# Redesigning a minibinder against a bacterial SCO family protein

A surface that mixes charged and greasy groups poses a double problem: a binder must cover the nonpolar patches without stranding a charge or leaving a hydrogen bond unsatisfied. The target, an SCO family protein from Alphaproteobacteria, offered such a site, built largely from loops. All structures and binding effects described here were computed, and none was measured.

Target sequence: MTEPGERVALDLIDQDGRRFTHEALTGSPALVYFGFLNCRVVCPRSLAKIAEIRALLADAGRTIRVVYISVDPARDTPGAMKAYLADRHPGVTGLTGTQAQVDRAKAAFRVFSRRVADDADPDGYAMPHTAFIYLLDAEGRIAAHFPDIRTARDIARTIADHSAPRAG

Starting binder sequence: MTEEEALKKIAAIVGYDYDYKEIRRQARFEFDVIMENLGLDVEDEASQEEKEEILKRMEELVNQN

Modelled complex:
Amino acid sequence: MTEPGERVALDLIDQDGRRFTHEALTGSPALVYFGFLNCRVVCPRSLAKIAEIRALLADAGRTIRVVYISVDPARDTPGAMKAYLADRHPGVTGLTGTQAQVDRAKAAFRVFSRRVADDADPDGYAMPHTAFIYLLDAEGRIAAHFPDIRTARDIARTIADHSAPRAG
Amino acid sequence: MTEEEALKKIAAIVGYDYDYKEIRRQARFEFDVIMENLGLDVEDEASQEEKEEILKRMEELVNQN
Repeated sequence: MTEPGERVALDLIDQDGRRFTHEALTGSPALVYFGFLNCRVVCPRSLAKIAEIRALLADAGRTIRVVYISVDPARDTPGAMKAYLADRHPGVTGLTGTQAQVDRAKAAFRVFSRRVADDADPDGYAMPHTAFIYLLDAEGRIAAHFPDIRTARDIARTIADHSAPRAG
Repeated sequence: MTEEEALKKIAAIVGYDYDYKEIRRQARFEFDVIMENLGLDVEDEASQEEKEEILKRMEELVNQN
């Protein structure tokens, strides 16, 4: 598990099939969200909020990297992640991997997930999971987490407070 | 309080309306995770005191930054 003040360790596969490590997240703040592509309500809601956060930050002259990490790697292949994100959430990096790689990423953020039966799913199951949005600072440390009750405006303000003030 | 009432409170703490099957499932999941973290068996109904502790833990998680 990641201790306070410790960098998160990630070793995953991005939507282009390339290795993605936590080194790719240093140098500037990032948002991290865990989900699965077949999620019909919780994940789309969170991703829409992330898009609003990015727009608010962009209005203030700031950018933030966003990564979407699968909790369901058996179905969420690199290609499936890419197809889902390309039009819906441009600029979001999709991360998946082996079950072991995903389990280590979950442990680093203390994210839990569970397979449950779901008659509405084409494969008969869903993957409820910890659905916070996590903020990483420029050093790759967890600086904050945001439950759904936090508005995009409030989260954008919190992100700005964790960053150096914009010059001018 | 009943277990259903506790689940509605979990959903409210996180910011979800308790209107969709997927949201009720999410609330159950959040409740069960805290039960497991407390060393409780999710197959058993939590006592009144345990439900109150679970709600307190959920509020703490939501308010941490």

The binder had 65 residues and three helices, with helix 2 making most of the contacts. Each variant was built on, and compared with, the best design so far, called the working design. Substitutions always refer to the binder, and target residues are labelled as such.

## 1. Binder Y16, E30 and N37

Y16->V + E30->K + N37->D was predicted to be severely damaging, leaving no reliable binding mode. Y16, in a loop, had lain against target R45 and D148, which a short valine may not reach. The two helix 2 substitutions altered charge at positions that had only grazed the target, and either could have contributed.

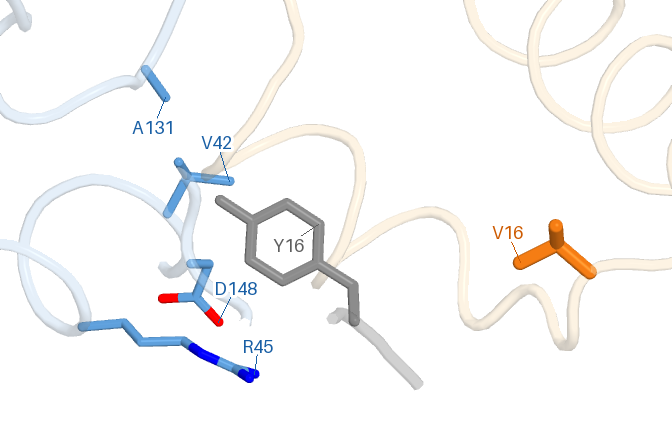
Y16->V near target R45 and D148, overlaid on the earlier pose, with the old side chain gray, the new one orange and target residues blue. These views use one predicted model apiece and draw its polar contacts as dashes; the description keeps to bonds found in a majority of the models.

## 2. Binder F29 and E36

With F29->L + E36->R, predicted affinity fell sharply, and the complex could not be modelled with confidence. In helix 2, F29 had rested on target F112, S113, R114, P128 and H129, while E36 formed a salt bridge with target R114. Arginine would turn that attraction into repulsion, although the smaller leucine was not tested separately.

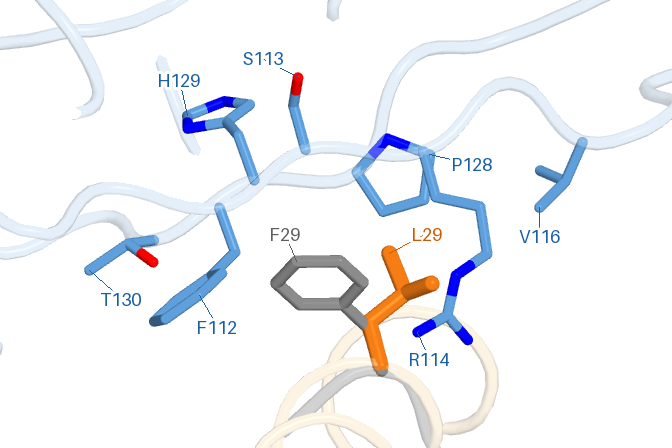
F29->L among target F112, R114, P128 and H129, overlaid on the earlier pose.

## 3. Binder E22 and E36

E22->L + E36->L was expected to be a far weaker binder, with no dependable placement. These helix 2 glutamates had paired with target R40 and R114, respectively, and E22 had also touched target V41. Leucine is similar in size but can make neither salt bridge.

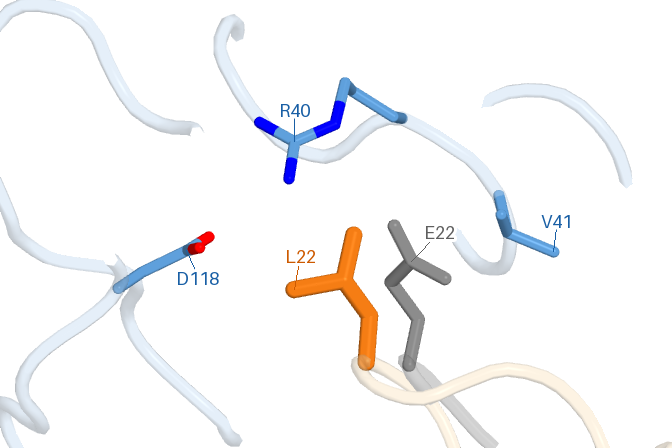
E22->L beside target R40 and V41.

## 4. Binder L61 and V62

L61->P + V62->L was predicted to bind much worse, and its position was uncertain. The backbone of L61 had hydrogen-bonded to target H145, and V62 had sat against target P147. Proline lacks an amide hydrogen and distorts helices, so it may have disturbed the end of helix 3.

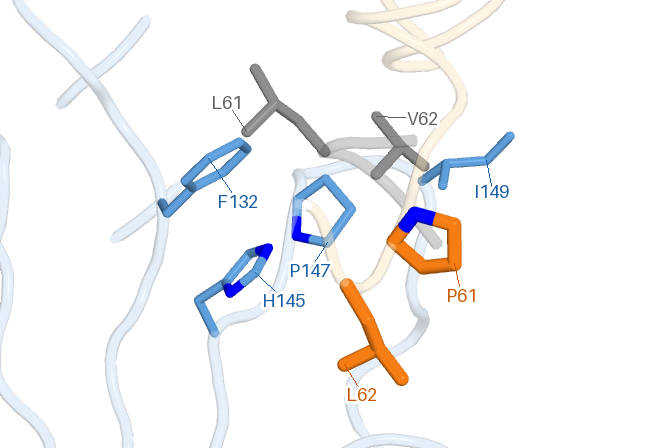
L61->P + V62->L near target H145 and P147, overlaid on the earlier pose.

## 5. Binder Y16 and V62

Predicted affinity dropped steeply for Y16->S + V62->L, which yielded no trustworthy complex. Serine removed the ring that had covered target R45 and D148, while leucine added bulk beside target P147. Each position had now changed in two poor variants, but never alone.

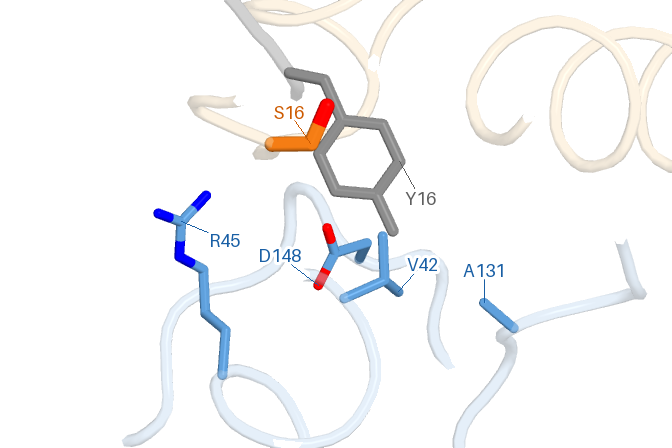
Y16->S near target R45 and D148.

## 6. Binder Q26 and N65

Q26->F + N65->R was predicted to be highly damaging, with no clear docking arrangement. Q26, in helix 2, had contacted target V42 and hydrogen-bonded to the backbone of target H129. A rigid phenyl ring cannot make that bond and may have crowded the site. The terminal N65 had only brushed the target.

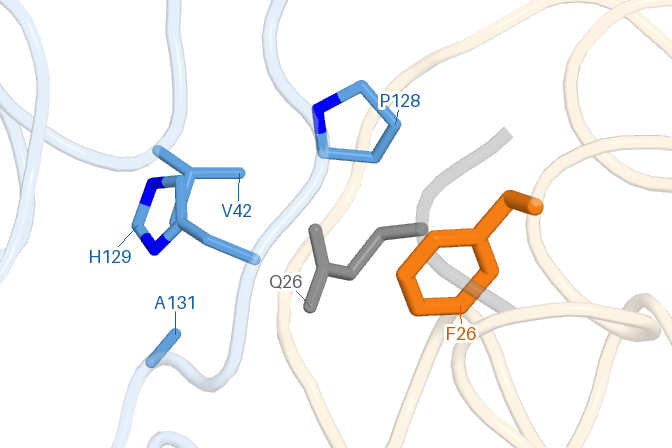
Q26->F among target V42, P128 and H129.

## 7. Binder E36 and Q64

E36->W + Q64->E was predicted to be tolerated, but brought no gain and was not kept. W36 traded the salt bridge with target R114 for packing on target F112. E64, in the tail, still touched target H145, and binder L61 picked up target F132. The salt bridge therefore seemed replaceable, which cast more suspicion on E22->L in variant 3.

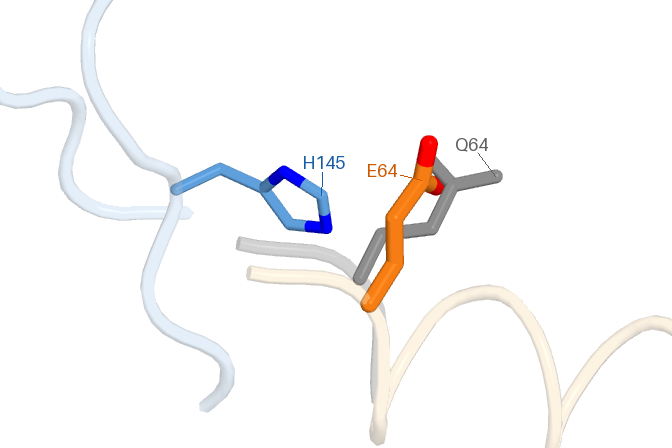
Q64->E beside target H145.

## 8. Binder V14, Q26 and F29

V14->N + Q26->W + F29->D was expected to bind far more weakly, and no convincing pose emerged. V14, in helix 1, had made backbone hydrogen bonds with target D148 and I149. Tryptophan could not reproduce the glutamine's bond to target H129, and aspartate put a charge where a ring had covered target F112 and P128. Any of the three could have been costly.

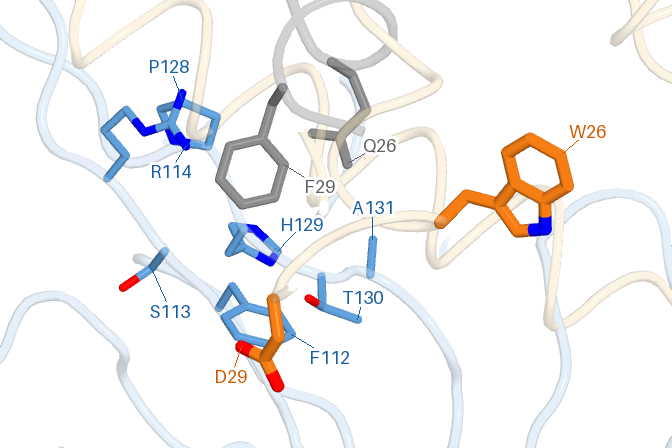
Q26->W + F29->D near target F112, P128 and H129, overlaid on the earlier pose.

## 9. Binder V14 and I34

V14->F + I34->A was predicted to be advantageous and became the working design. F14 reached target F132 and kept the backbone bond to target I149, though not the one to target D148. Binder L61 also met target F132, while binder Q64 left target H145. Position 34, in helix 2, made no lasting contact before or after, so the new hydrophobic cluster was the likelier source of the gain.

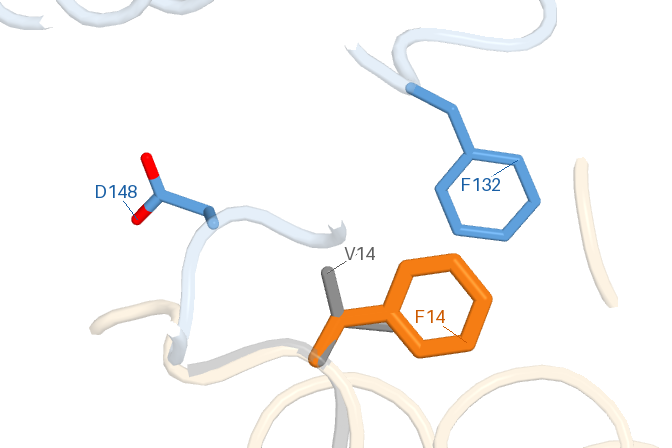
V14->F near target F132 and D148.

## 10. Binder I23, N37 and N63

Predicted affinity rose with I23->Q + N37->L + N63->R, and all three were carried forward. In helix 2, Q23 kept the isoleucine's contact with target V41 and added a hydrogen bond to target R45. L37 settled against target F112, which asparagine had merely skimmed, and binder Q26 gained target P128. Position 63, in helix 3, stayed out of the interface. Both the polar and the nonpolar additions may have helped.

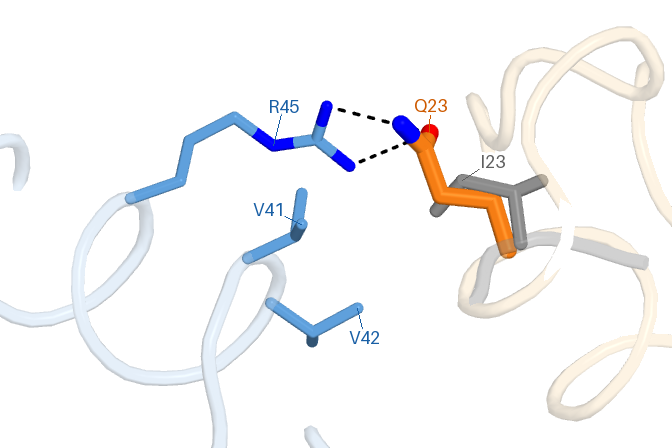
I23->Q near target V41, V42 and R45.

## 11. Binder R25 and F29

R25->L + F29->H was predicted to bind much worse, without a well-defined complex. R25, in helix 2, had formed a salt bridge with target D118 and leaned on target P128, despite lying near the positive target R40. Leucine gave up that bridge, while histidine brought a polar ring to the patch around target F112 and P128.

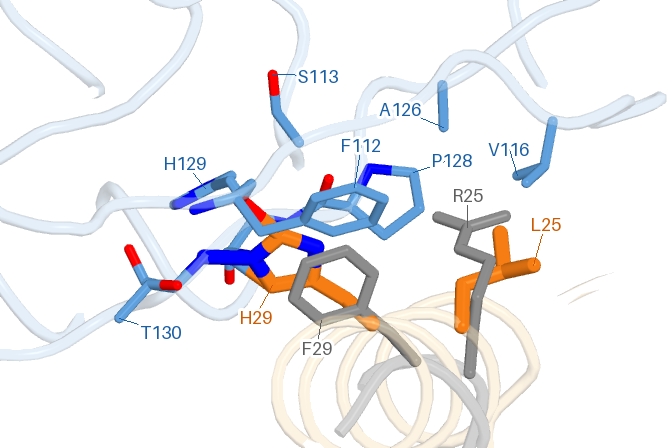
R25->L + F29->H near target F112, V116, P128 and H129.

## 12. Binder Q23 and F29

Q23->E + F29->L was expected to be a stronger binder and became the working design. E23 turned the hydrogen bond with target R45 into a salt bridge and still touched target V41, although it lay near the negative target D148. L29 retained target S113, R114, P128 and H129, but both it and binder L37 lost target F112. Binder R25 gained packing on target D118 and a bond to the backbone of target A117.

The new charge pair plausibly outweighed the lost packing. F29->L had also appeared in variant 2, which pointed to E36->R as the problem there, though the surrounding sequence differed.

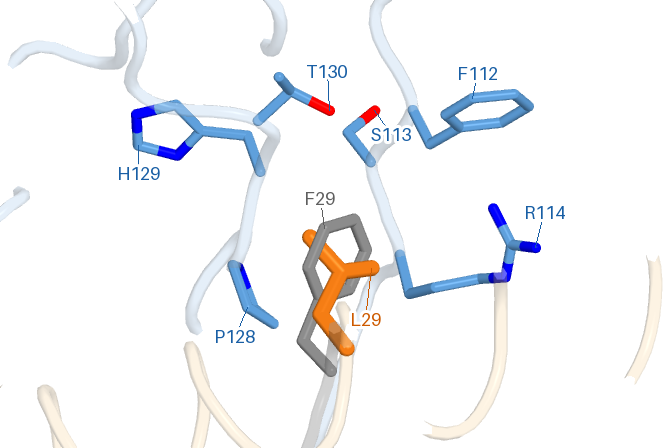
F29->L among target F112, S113, R114, P128 and H129.

## 13. Binder K21, E22 and N65

K21->H + E22->F + N65->K was predicted to be very damaging, and the binder could not be placed reliably. In the working design, K21 of helix 2 paired with target D118, E22 hydrogen-bonded to the backbone of target R40 and V41, and N65 touched target F146. Histidine is mostly uncharged and a phenyl ring cannot replace those hydrogen bonds, so two polar anchors were probably lost together.

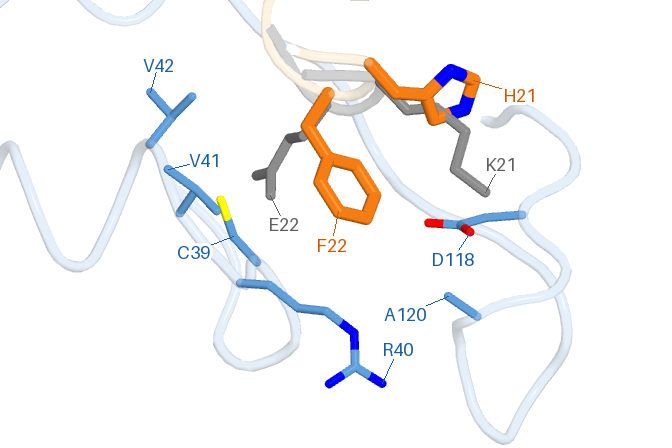
K21->H + E22->F near target R40, V41 and D118.

## 14. Binder E22, E30 and V62

For E22->M + E30->Q + V62->A, predicted affinity fell a long way. M22 abandoned the backbone bonds to target R40 and V41 and lay against target A126 instead. A62 hardly reached target P147, and position 30 still only grazed target T130. Binder E23, L29 and E36 also lost contacts, and new ones from binder F14 and D32 apparently did not compensate.

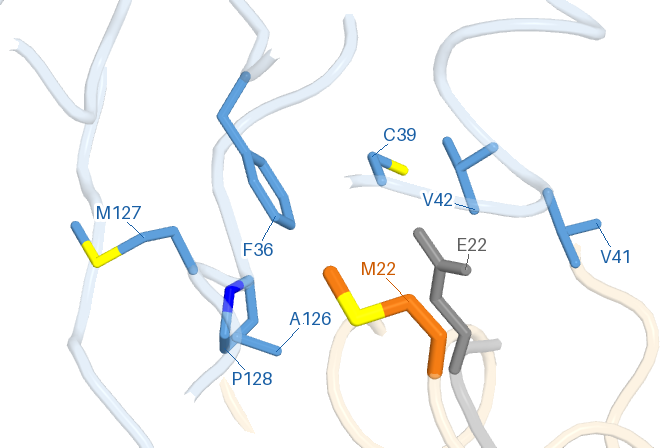
E22->M near target V41, V42 and A126.

## 15. Binder K21 and E22

K21->V + E22->Q was expected to be a much weaker binder, with no credible pose. Valine could not pair with target D118. Glutamine preserved the shape of glutamate, but its neutral amide is a poorer acceptor for the backbone of target R40 and V41.

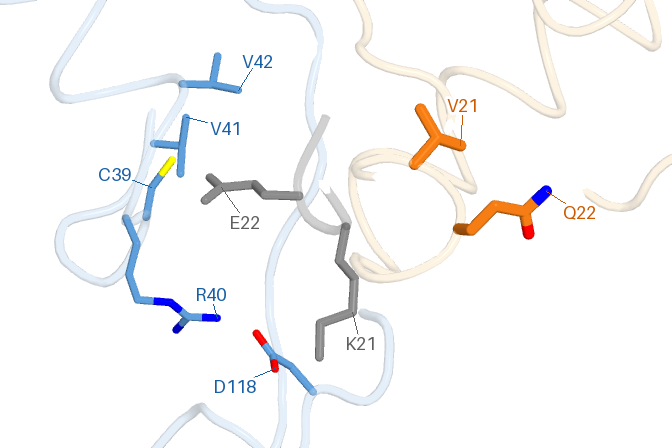
K21->V + E22->Q near target R40, V41 and D118, overlaid on the earlier pose.

## 16. Binder E22 and E30

E22->Q + E30->I was predicted to bind worse, and in a different pose. Q22 touched target V41 but lost the backbone hydrogen bonds, while I30, previously a marginal contact, packed against target F112 and P128. With K21 intact, this decline strengthened the case for a carboxylate at position 22, although I30 might have driven the shift.

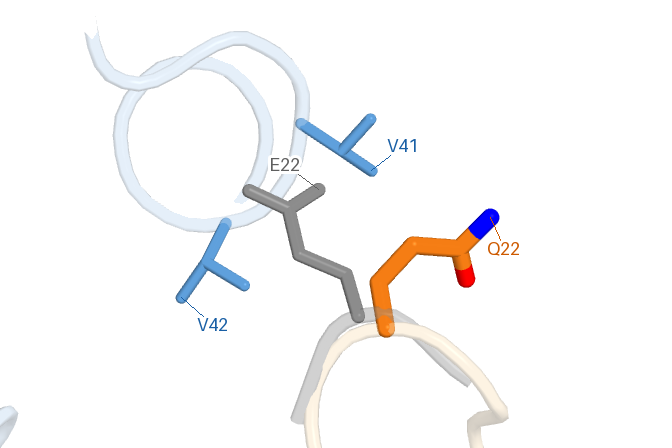
E22->Q near target V41 and V42, with the old binder overlaid on the new pose.

## 17. Binder A12 and E23

A12->G + E23->A was predicted to be strongly damaging, leaving the binding mode unresolved. Alanine removed the salt bridge to target R45 and most of the side chain that had met target V41. A12 had scarcely contacted target I149, but glycine may have loosened helix 1.

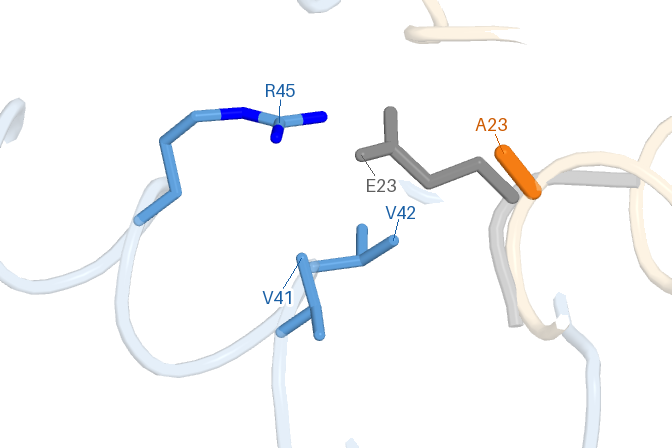
E23->A near target V41 and R45, overlaid on the earlier pose.

## 18. Binder R25 and Q26

Predicted affinity was essentially unchanged by R25->T + Q26->M, so the working design stayed. T25 kept target P128 but lost target V116, A117 and D118, and also escaped the like charge of target R40. M26 exchanged the bond to the backbone of target H129 for packing across target V42, P128 and H129.

A flexible chain may fit at position 26 where rigid rings did not. Since R25 could be replaced here, F29->H became the stronger suspect in variant 11.

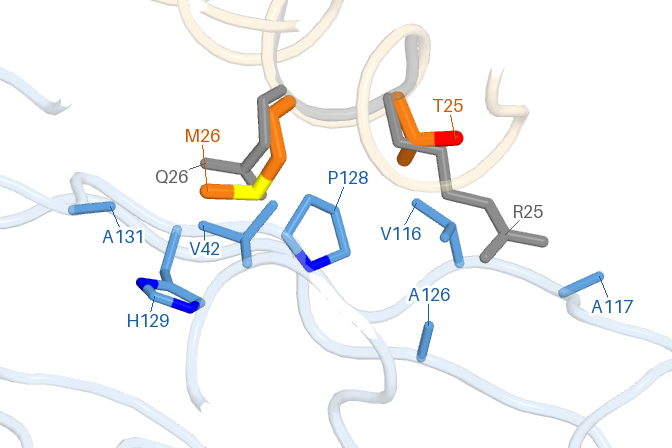
R25->T + Q26->M near target V42, V116, P128 and H129.

## 19. Binder I13 and V62

I13->W + V62->W was predicted to bind far worse. W13, in helix 1, remained at the fringe of target I149, while W62 added that residue to its contact with target P147. Binder F14 regained its backbone bond to target D148 and binder D32 paired with target R114, but binder R25 lost its bond to target A117. These modest shifts did not explain so large a decline.

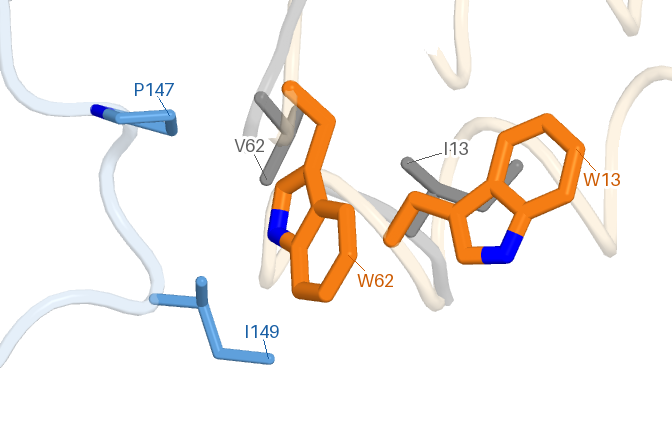
I13->W + V62->W near target P147 and I149.

## The final design

Variant 12 was the overall best, with a confidently modelled interface and much higher predicted affinity than the start. It carried V14->F + I23->E + F29->L + I34->A + N37->L + N63->R.

Final binder sequence: MTEEEALKKIAAIFGYDYDYKEERRQARLEFDVAMELLGLDVEDEASQEEKEEILKRMEELVRQN

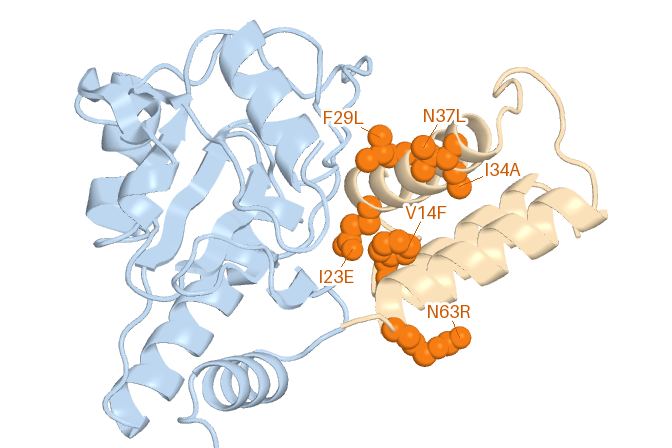
The final complex, with the target pale blue, the binder pale orange and side chains that differ from the start as orange spheres.

## What this target wants

The predictions favored two glutamates on binder helix 2: E22 for the backbone of target R40 and V41, and E23 for target R45. They also favored a hydrophobic leucine or phenylalanine at binder position 29, over target P128 and H129, and binder F14 and L61 together on target F132. Binder Y16, K21 and V62 were best retained, facing target D148, D118 and P147, respectively.

Other binder positions allowed some exchange of polar contacts for packing. Arginine and glutamine at 25 and 26 could become threonine and methionine, and glutamate at 36 could become tryptophan.

The models argued against neutralizing position 22, truncating 16 or 23, or placing rings at 26, polar groups at 29, arginine at 36 or proline at 61. Because every variant combined substitutions, these preferences remain inferences about individual residues.